Side-chain replacements in a minibinder against a MarR-type protein

The site on this target, an HTH MarR-type domain-containing protein from Actinomycetes, poses a problem of mixed chemistry. Its surface is almost entirely helical, with aliphatic and aromatic side chains lying among polar and charged ones, and a 65-residue minibinder has to accommodate both kinds. Every structure and binding outcome described here is a computational prediction, and none has been measured.

Target sequence: MLTSHGLQRMTARVLATLLCTEQRAMTASELADRLQASSGAISGAVKMLTSVGLVERVPVPASRRDHYRLRDDAWATLYTAQNDVIGAMQAAADDAIAVTGRDSTAGQRLTQMRDFYAFLMEELPALLDRWRQIDTRRSRSEPGHTYSRSSGTSGKNRR

Starting binder: MSKKEREYYTLKLKNQYELFSQVADAIYDELIFQGKSKKEAQEASDLFYNRFAPIPLFAYNALKN

The two are predicted to dock like this:
């Protein structure tokens, strides 16, 4: 585990960059430049994020380079994985209750954890909306209208 | 839960907590790069940390002990 600490840190940095970027998607070269990292480090981080379903490669017609972005369903993937862990811990709590009683430490811990997950799942849409608002405050002109001077857009981004 | 299952989930939860903590730190650095103030970057980092890190940390501590 500790031998992969550098890959975990780069993975976190790439994920944060893609979460915060105003760009629709970023190339590996852009990520490497932004993070002052080697192409190999970026490739490893992007491969990891893609394999766990958080990032996707997208085609950009005007570019020969691969572009990467946070998947639209990335947060659902993270919550589904956490729900699987909660289910396993609930099963363990049920086993412990059968042996030691309803007030067992394991049962109390799993109930508290489930309550926290329920709260976080309810709060996620608001968190994402606030995150986008932080990013859009740097654009002080008309909302979404910088393009209206010279080019069209194909955006669908409603939350 | 078997001993092996407990060890598996304990490690998985520790790794998830560490990832989210590192993402919160990286959010700060990215927002500083974008020109946000230190206050704005810290607030965003704290919002992410407080929403995502406590669950795996709590569960890890519960299973570890």
């Amino acid at each position: 585990m500790l031998t992969s600490h550098g890959l975990q840190r780069m993975t976190a940095r790439v994920l944060a960059t893609l979460l915060c970027t105003e760009q629709r998607a970023m190339t590996a070269s852009e990520l490497a430049d932004r993070l002052q990292a080697s192409s190999g480090a970026i490739s490893g981080a992007v491969k990891m994020l893609t394999s766990v379903g958080l990032v996707e490669r997208v085609p950009v017609p005007a570019s020969r380079r691969d572009h990467y972005r946070l998947r639209d369903d990335a947060w659902a993937t993270l919550y589904t994985a956490q729900n699987d862990v909660i289910g396993a811990m609930q099963a363990a709590a049920d086993d412990a209750i059968a042996v030691t009683g309803r007030d067992s430490t394991a049962g109390q811990r799993l109930t508290q954890m489930r309550d926290f997950y329920a709260f976080l799942m309810e709060e996620l849409p608001a968190l994402l909306d606030r995150w986008r608002q932080i990013d859009t405050r740097r654009s002080r002109s008309e909302p979404g209208h910088t393009y209206s001077r010279s080019s069209g857009t194909s955006g669908k981004n409603r939350r | 839960m078997s001993k092996k299952e407990r060890e598996y989930y304990t490690l998985k939860l520790k790794n998830q907590y560490e990832l989210f903590s590192q993402v919160a730190d990286a959010i700060y650095d990215e927002l500083i790069f974008q020109g946000k103030s230190k206050k704005e970057a810290q607030e965003a980092s704290d919002l992410f940390y407080n929403r995502f890190a406590p669950i795996p940390l709590f569960a890890y501590n519960a299973l570890k002990n």

Each round applies one or more replacements to the baseline, the best design up to that point, and compares the variant with it. All replacements are in the binder.

Round 1 makes R51N in the binder's second helix, where the arginine has no steady contact with the target. The R51N variant shows no predicted gain or loss, so the baseline stays. The binder shifts its position, and N51 forms a backbone hydrogen bond with target Y79. A main-chain bond needs no particular side chain, and this one apparently brings no net benefit.

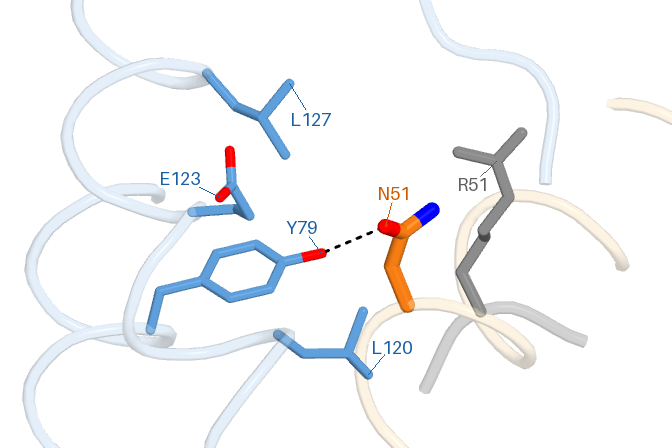
R51N near target Y79, L120, E123 and L127, with the old side chain in gray, the new one in orange and target residues in blue. Here and below, any dashes link polar atoms that lie close in one sampled model; the description keeps to bonds found in a majority of the models.

Round 2 pairs L11M with E30A in the first helix. L11 has no consistent partner, while E30 lies against target T17 and C20 and forms a salt bridge with target R34. In the prediction, the pair makes the binder less sticky and is set aside. The variant cannot be placed reliably on the target. Losing the salt bridge is a plausible cause, although the effect of L11M cannot be separated out.

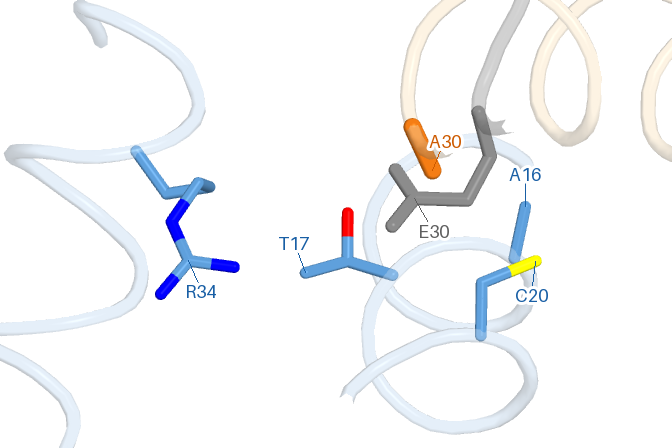
E30A with target A16, T17, C20 and R34.

Round 3 tests Q16M, at a first-helix glutamine that only grazes target Q82. For this variant, predicted binding deteriorates, and Q16 is retained. No dependable bound arrangement emerges. Methionine gives up the amide's hydrogen-bonding ability, which may matter beside a polar target residue, but so faint a contact explains little.

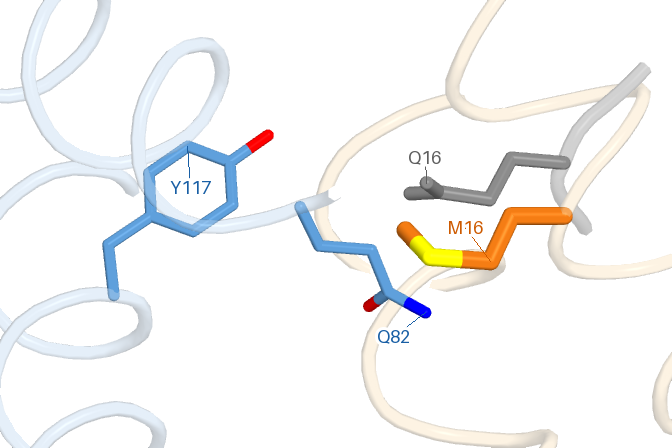
Q16M with target Q82 and Y117.

Round 4 makes L63I near the end of the second helix, where the leucine rests on target M89. According to the structural model, L63I decreases binding, and the baseline stands. The variant's placement is too uncertain to read contacts from. Isoleucine is as hydrophobic as leucine but branches closer to the backbone, so the cost may lie in its shape or its lower helix preference.

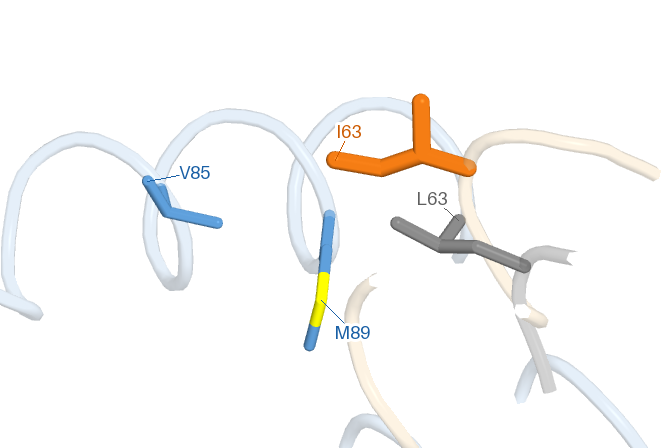
L63I with target V85 and M89.

Round 5 introduces L13A in the first helix, where the leucine sits against target V85. The L13A variant is a keeper, predicted to bind far better, and becomes the baseline. A13 only brushes V85, but the binder settles into a different position. Binder M1 now meets target A88, binder Y9 meets target D84, and binder Q16 hydrogen-bonds to the backbone of target A81. The leucine probably acts as a wedge, and trimming it lets the surrounding residues reach the target.

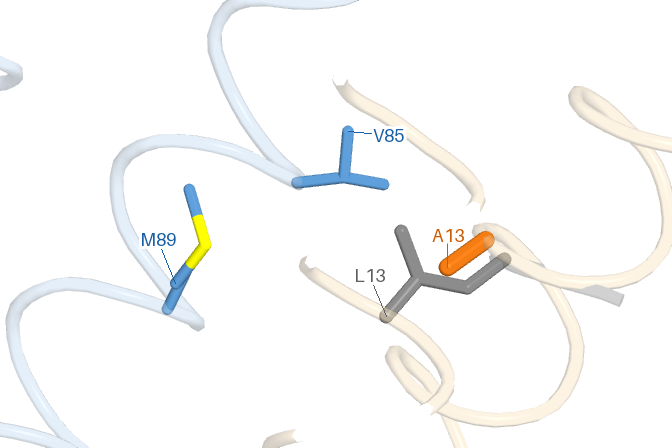
L13A with target V85 and M89.

Round 6 tries A59M, at a second-helix alanine in contact with target M89. As modelled, A59M renders the binder far less sticky, and the alanine stays. M59 reaches target V85, I86, M89 and Y117, and binder A62 gains contact with M89. The added contacts do not account for the loss. One possibility is that a long side chain crowds a place where the helices need to approach closely.

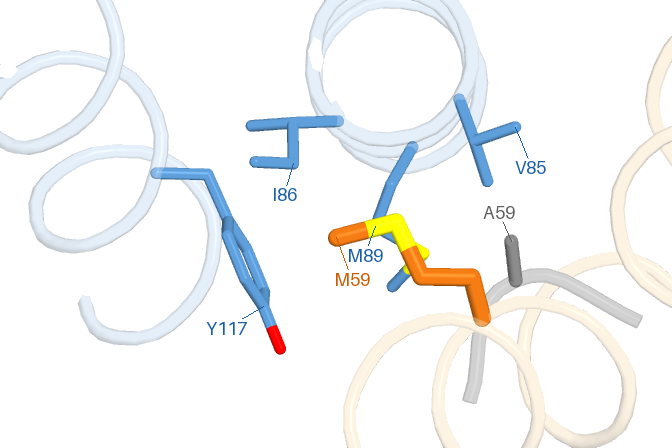
A59M with target V85, I86, M89 and Y117.

Round 7 makes F52W in the second helix. F52 lies against target W75, L78 and Y79 and has a backbone hydrogen bond with target Q82. Predicted binding persists about unchanged, so F52 remains. W52 preserves these interactions and adds packing against Q82, while binder Q22 picks up target R9. The patch seems to have room for a larger ring without rewarding it.

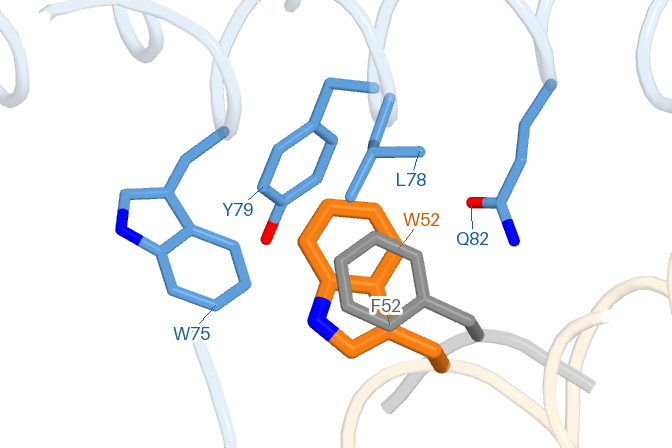
F52W with target W75, L78, Y79 and Q82.

Round 8 tests E18H, at a first-helix glutamate in marginal contact with target Q8. According to the structural model, E18H leaves binding essentially unaffected, and it is not carried forward. H18 is just as marginal. Elsewhere, binder M1 gains target A92 and binder R51 loses its packing against target Y79. Position 18 probably lies too near the rim for this change of charge and shape to count.

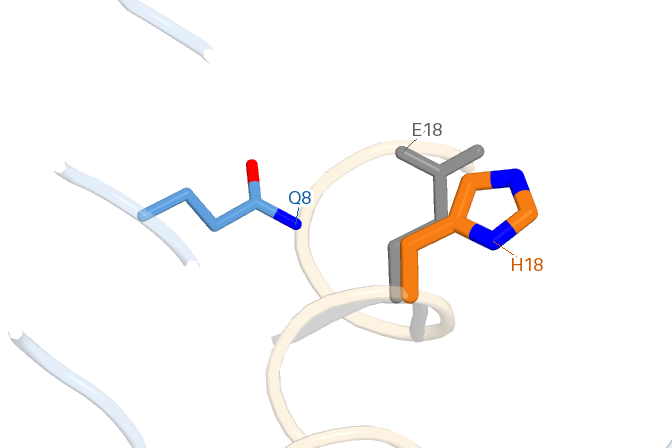
E18H beside target Q8, with the old binder laid onto the new pose.

Round 9 combines L19Q and I55S, one in each helix. Binder L19 rests on target A12, and I55 on target Q82 and I86. This variant is one to drop, predicted to bind far worse. It has no trustworthy position on the target. Both replacements put polar groups where hydrocarbon meets the target, which likely weakens packing and makes burial costlier, but the round cannot apportion the damage between them.

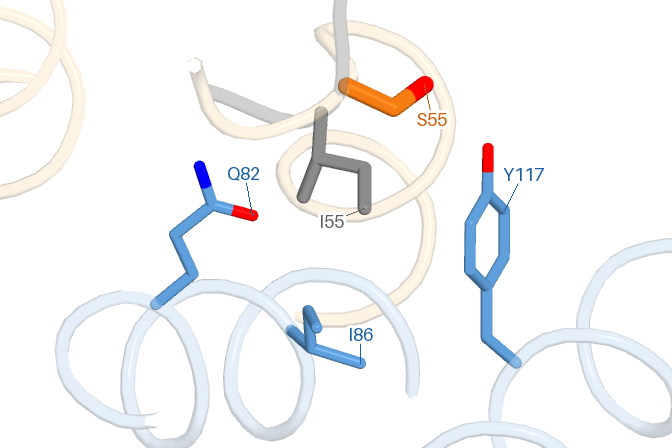
I55S with target Q82, I86 and Y117, the variant laid onto the earlier design's pose.

Round 10 makes F52A, at the phenylalanine that covers target W75, L78 and Y79. In the computed complex, F52A leaves the binder far less sticky, and it is discarded. A52 keeps only a glancing contact with target Q82. Binder I27 and R51 lose target A16 and Y79 respectively, while binder M1 gains target A92 and binder Q22 packs and hydrogen-bonds with target R9. Alanine is presumably too short to cover the hydrophobic patch that either phenylalanine or tryptophan can bury.

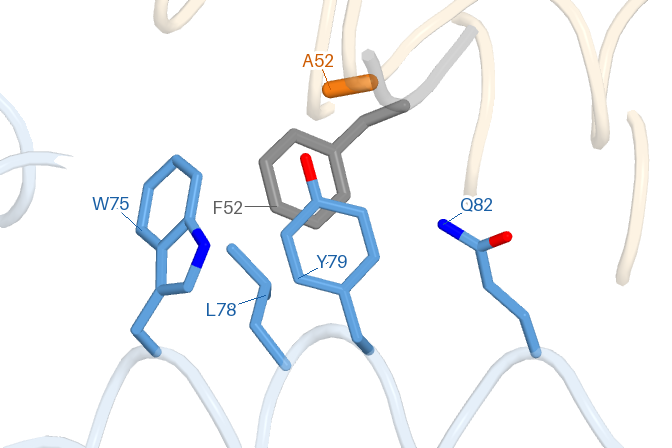
F52A with target W75, L78, Y79 and Q82.

Round 11 pairs Q34L with F52L. In the first helix, Q34 hydrogen-bonds to the backbone of target C20, while F52 occupies the patch just described. Binding is expected to stay about the same, and the baseline is kept. L34 trades the hydrogen bond for packing against C20. L52 still reaches target W75, L78 and Y79, though the bond with Q82 is gone. Binder F48 gains target L19, and binder R51 exchanges packing for a backbone hydrogen bond with Y79. Hydrophobic bulk may matter more than aromaticity at position 52, unless the two replacements offset each other.

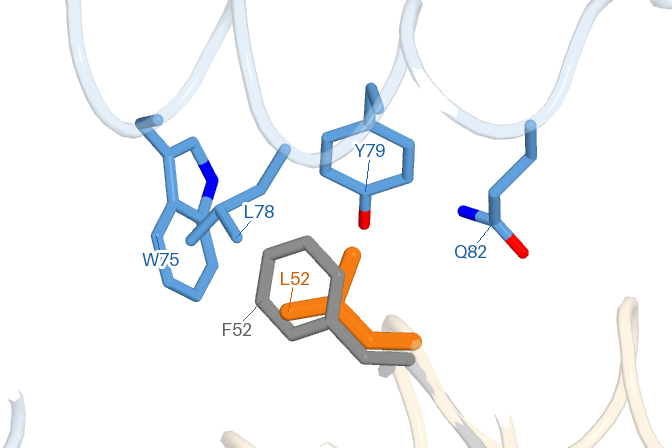
F52L with target W75, L78, Y79 and Q82.

Round 12 makes F48D and P56Y in the second helix. F48 leans on target W75, and P56 just reaches target Q82. The structural model has the pair decreasing binding sharply, so neither is adopted. D48 has no steady contact, while Y56 presses against target Q82 and V85. Binder M1 gains target A92, but binder Q16 loses its bond to target A81 and binder I55 loses Q82. Uncovering W75 and forcing a ring into the middle of the interface could each be responsible.

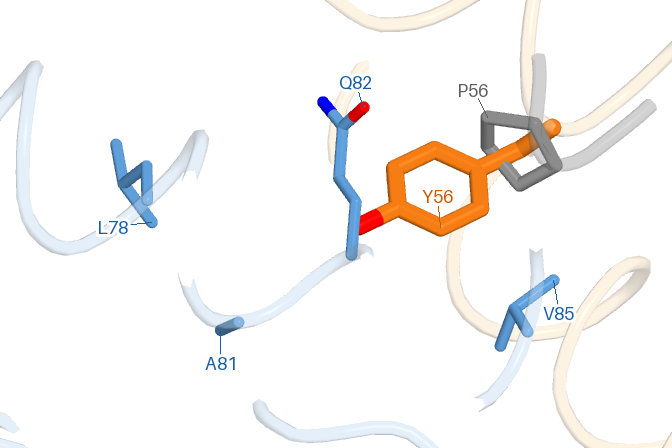
P56Y with target L78, A81, Q82 and V85.

Round 13 tests L63Y, at a leucine that rests on target A88 in the present baseline. The L63Y variant is a drop, with far worse predicted binding. Y63 touches target A88 and A92 and hydrogen-bonds to the backbone of A88 and M89, so the contacts offer no explanation. Taken with L63I, the result suggests that this position is sensitive to side-chain shape.

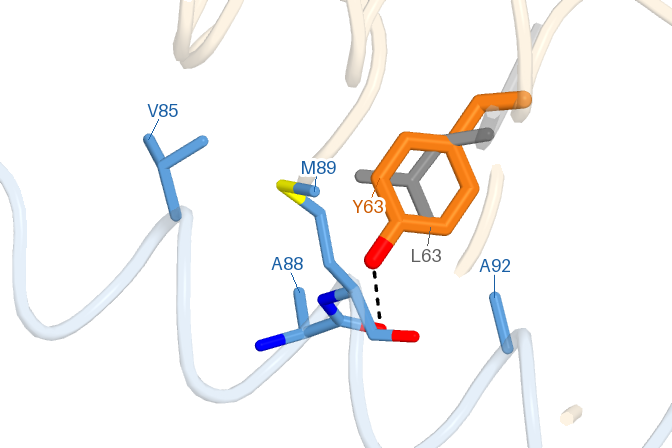
L63Y with target V85, A88, M89 and A92.

Round 14 combines F20P and P56V. F20, in the first helix, lies against target L78 and Q82, while P56 skims Q82. In the prediction, these replacements render the binder far less sticky, and the baseline is unchanged. No reliable complex is obtained. Proline at position 20 removes both the ring and a backbone NH that supports the helix, making it the likelier culprit, although P56V is not tested alone.

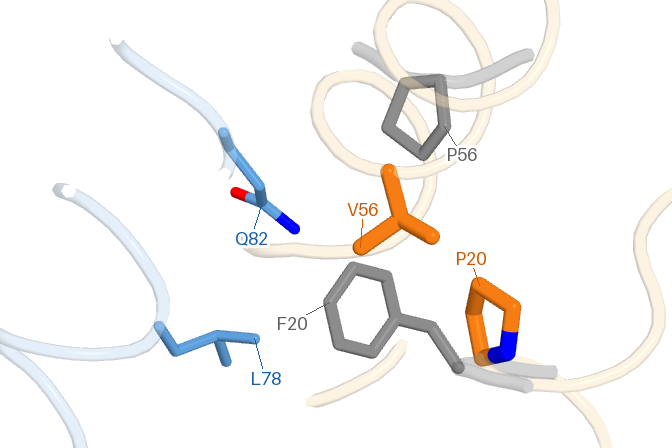
F20P and P56V with target L78 and Q82.

Round 15 makes A62F near the end of the second helix, where the alanine hardly reaches target M89 and A92. For the A62F variant, predicted binding improves, and it becomes the baseline, with L13A retained. F62 nestles among target M89, A92, A93, L110 and M113. The ring appears to fill a hydrophobic pocket that alanine leaves vacant, outweighing the contacts lost between binder Q22 and target Q8 and between binder R51 and target Y79.

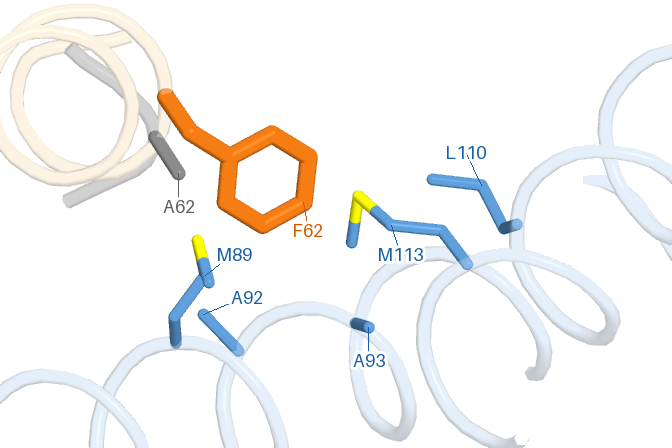
A62F with target M89, A92, A93, L110 and M113.

Round 16 pairs L19F with F58D. Binder L19 touches target Q8 and A12, and F58, in the second helix, touches target M89 and M113. According to the structural model, the pair increases binding, and both join the baseline. F19 spreads across target Q8, T11, A12 and L15, D58 hydrogen-bonds to target Y117, and binder Q22 gains target R9. Binder F62 already covers M89 and M113, which may make the ring at position 58 dispensable. The gain could come from the broader packing, the hydrogen bond or both.

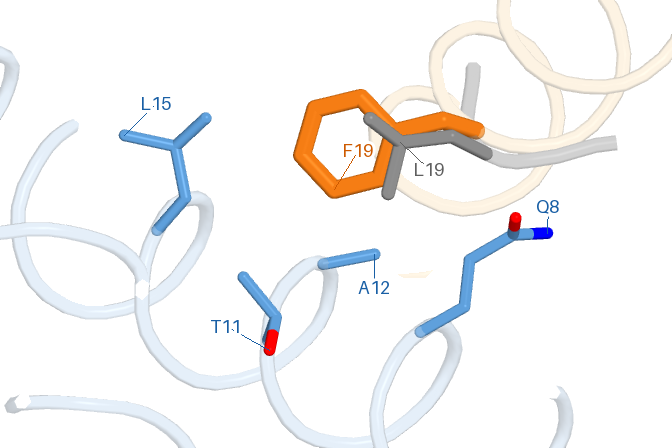
L19F with target Q8, T11, A12 and L15.

Round 17 makes Y8K in the first helix and E43R in the second, where neither original residue has a lasting target contact. The variant is one to drop, computed to bind far worse. The new side chains find no steady partners either, yet the binder shifts and its F62 loses target M89. Local contacts do not explain this. The added positive charge may disturb the binder's own fold or its electrostatic fit to the target.

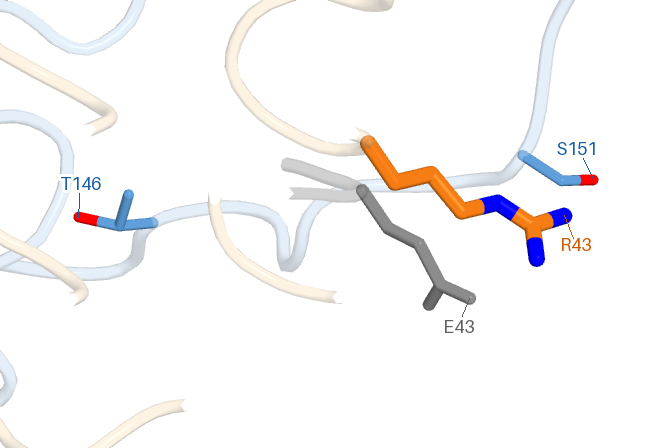
E43R with target T146 and S151.

The best design overall is the round 16 variant, carrying L13A, L19F, F58D and A62F. It is predicted to bind far better than the start, and its interface is modelled with confidence.

Final binder: MSKKEREYYTLKAKNQYEFFSQVADAIYDELIFQGKSKKEAQEASDLFYNRFAPIPLDAYNFLKN

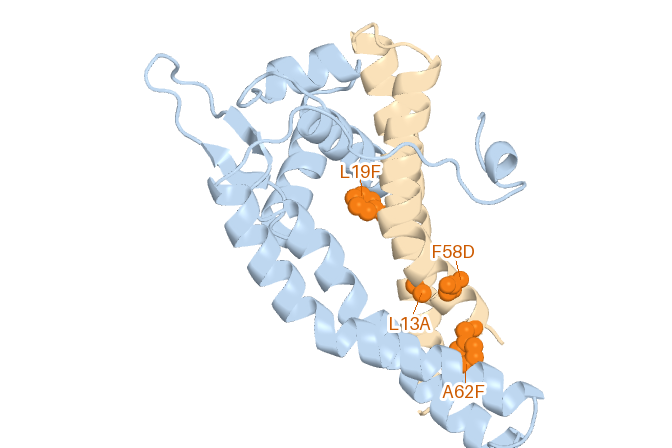
The whole final complex, with the target in pale blue, the binder in pale orange and side chains that differ from the start as orange spheres.

The predictions favor a binder that puts hydrophobic bulk where the target has room and stays small where the helices appear to meet closely. Binder position 62 is well served by phenylalanine in the pocket around target M89, L110 and M113. Position 52 needs a sizeable hydrophobic side chain over target W75, L78 and Y79: phenylalanine and tryptophan fare alike, as does leucine alongside Q34L. Binder positions 13 and 59 favor alanine over the longer residues tried, and position 63 favors leucine over isoleucine or tyrosine.

Paired replacements give less certain support for binder F19, F20, F48 and I55 as the rest of the nonpolar face, and for binder E30 and D58 as acidic partners of target R34 and Y117. Glutamine is preferred to methionine at binder position 16, where it ends up bonded to the target backbone. The predictions argue against stripping or polarizing the main hydrophobic anchors, putting proline at position 20, and making positions 8 and 43 basic together. They also argue against judging a side chain by how much it touches, since a larger residue can add contacts while the design's predicted binding falls.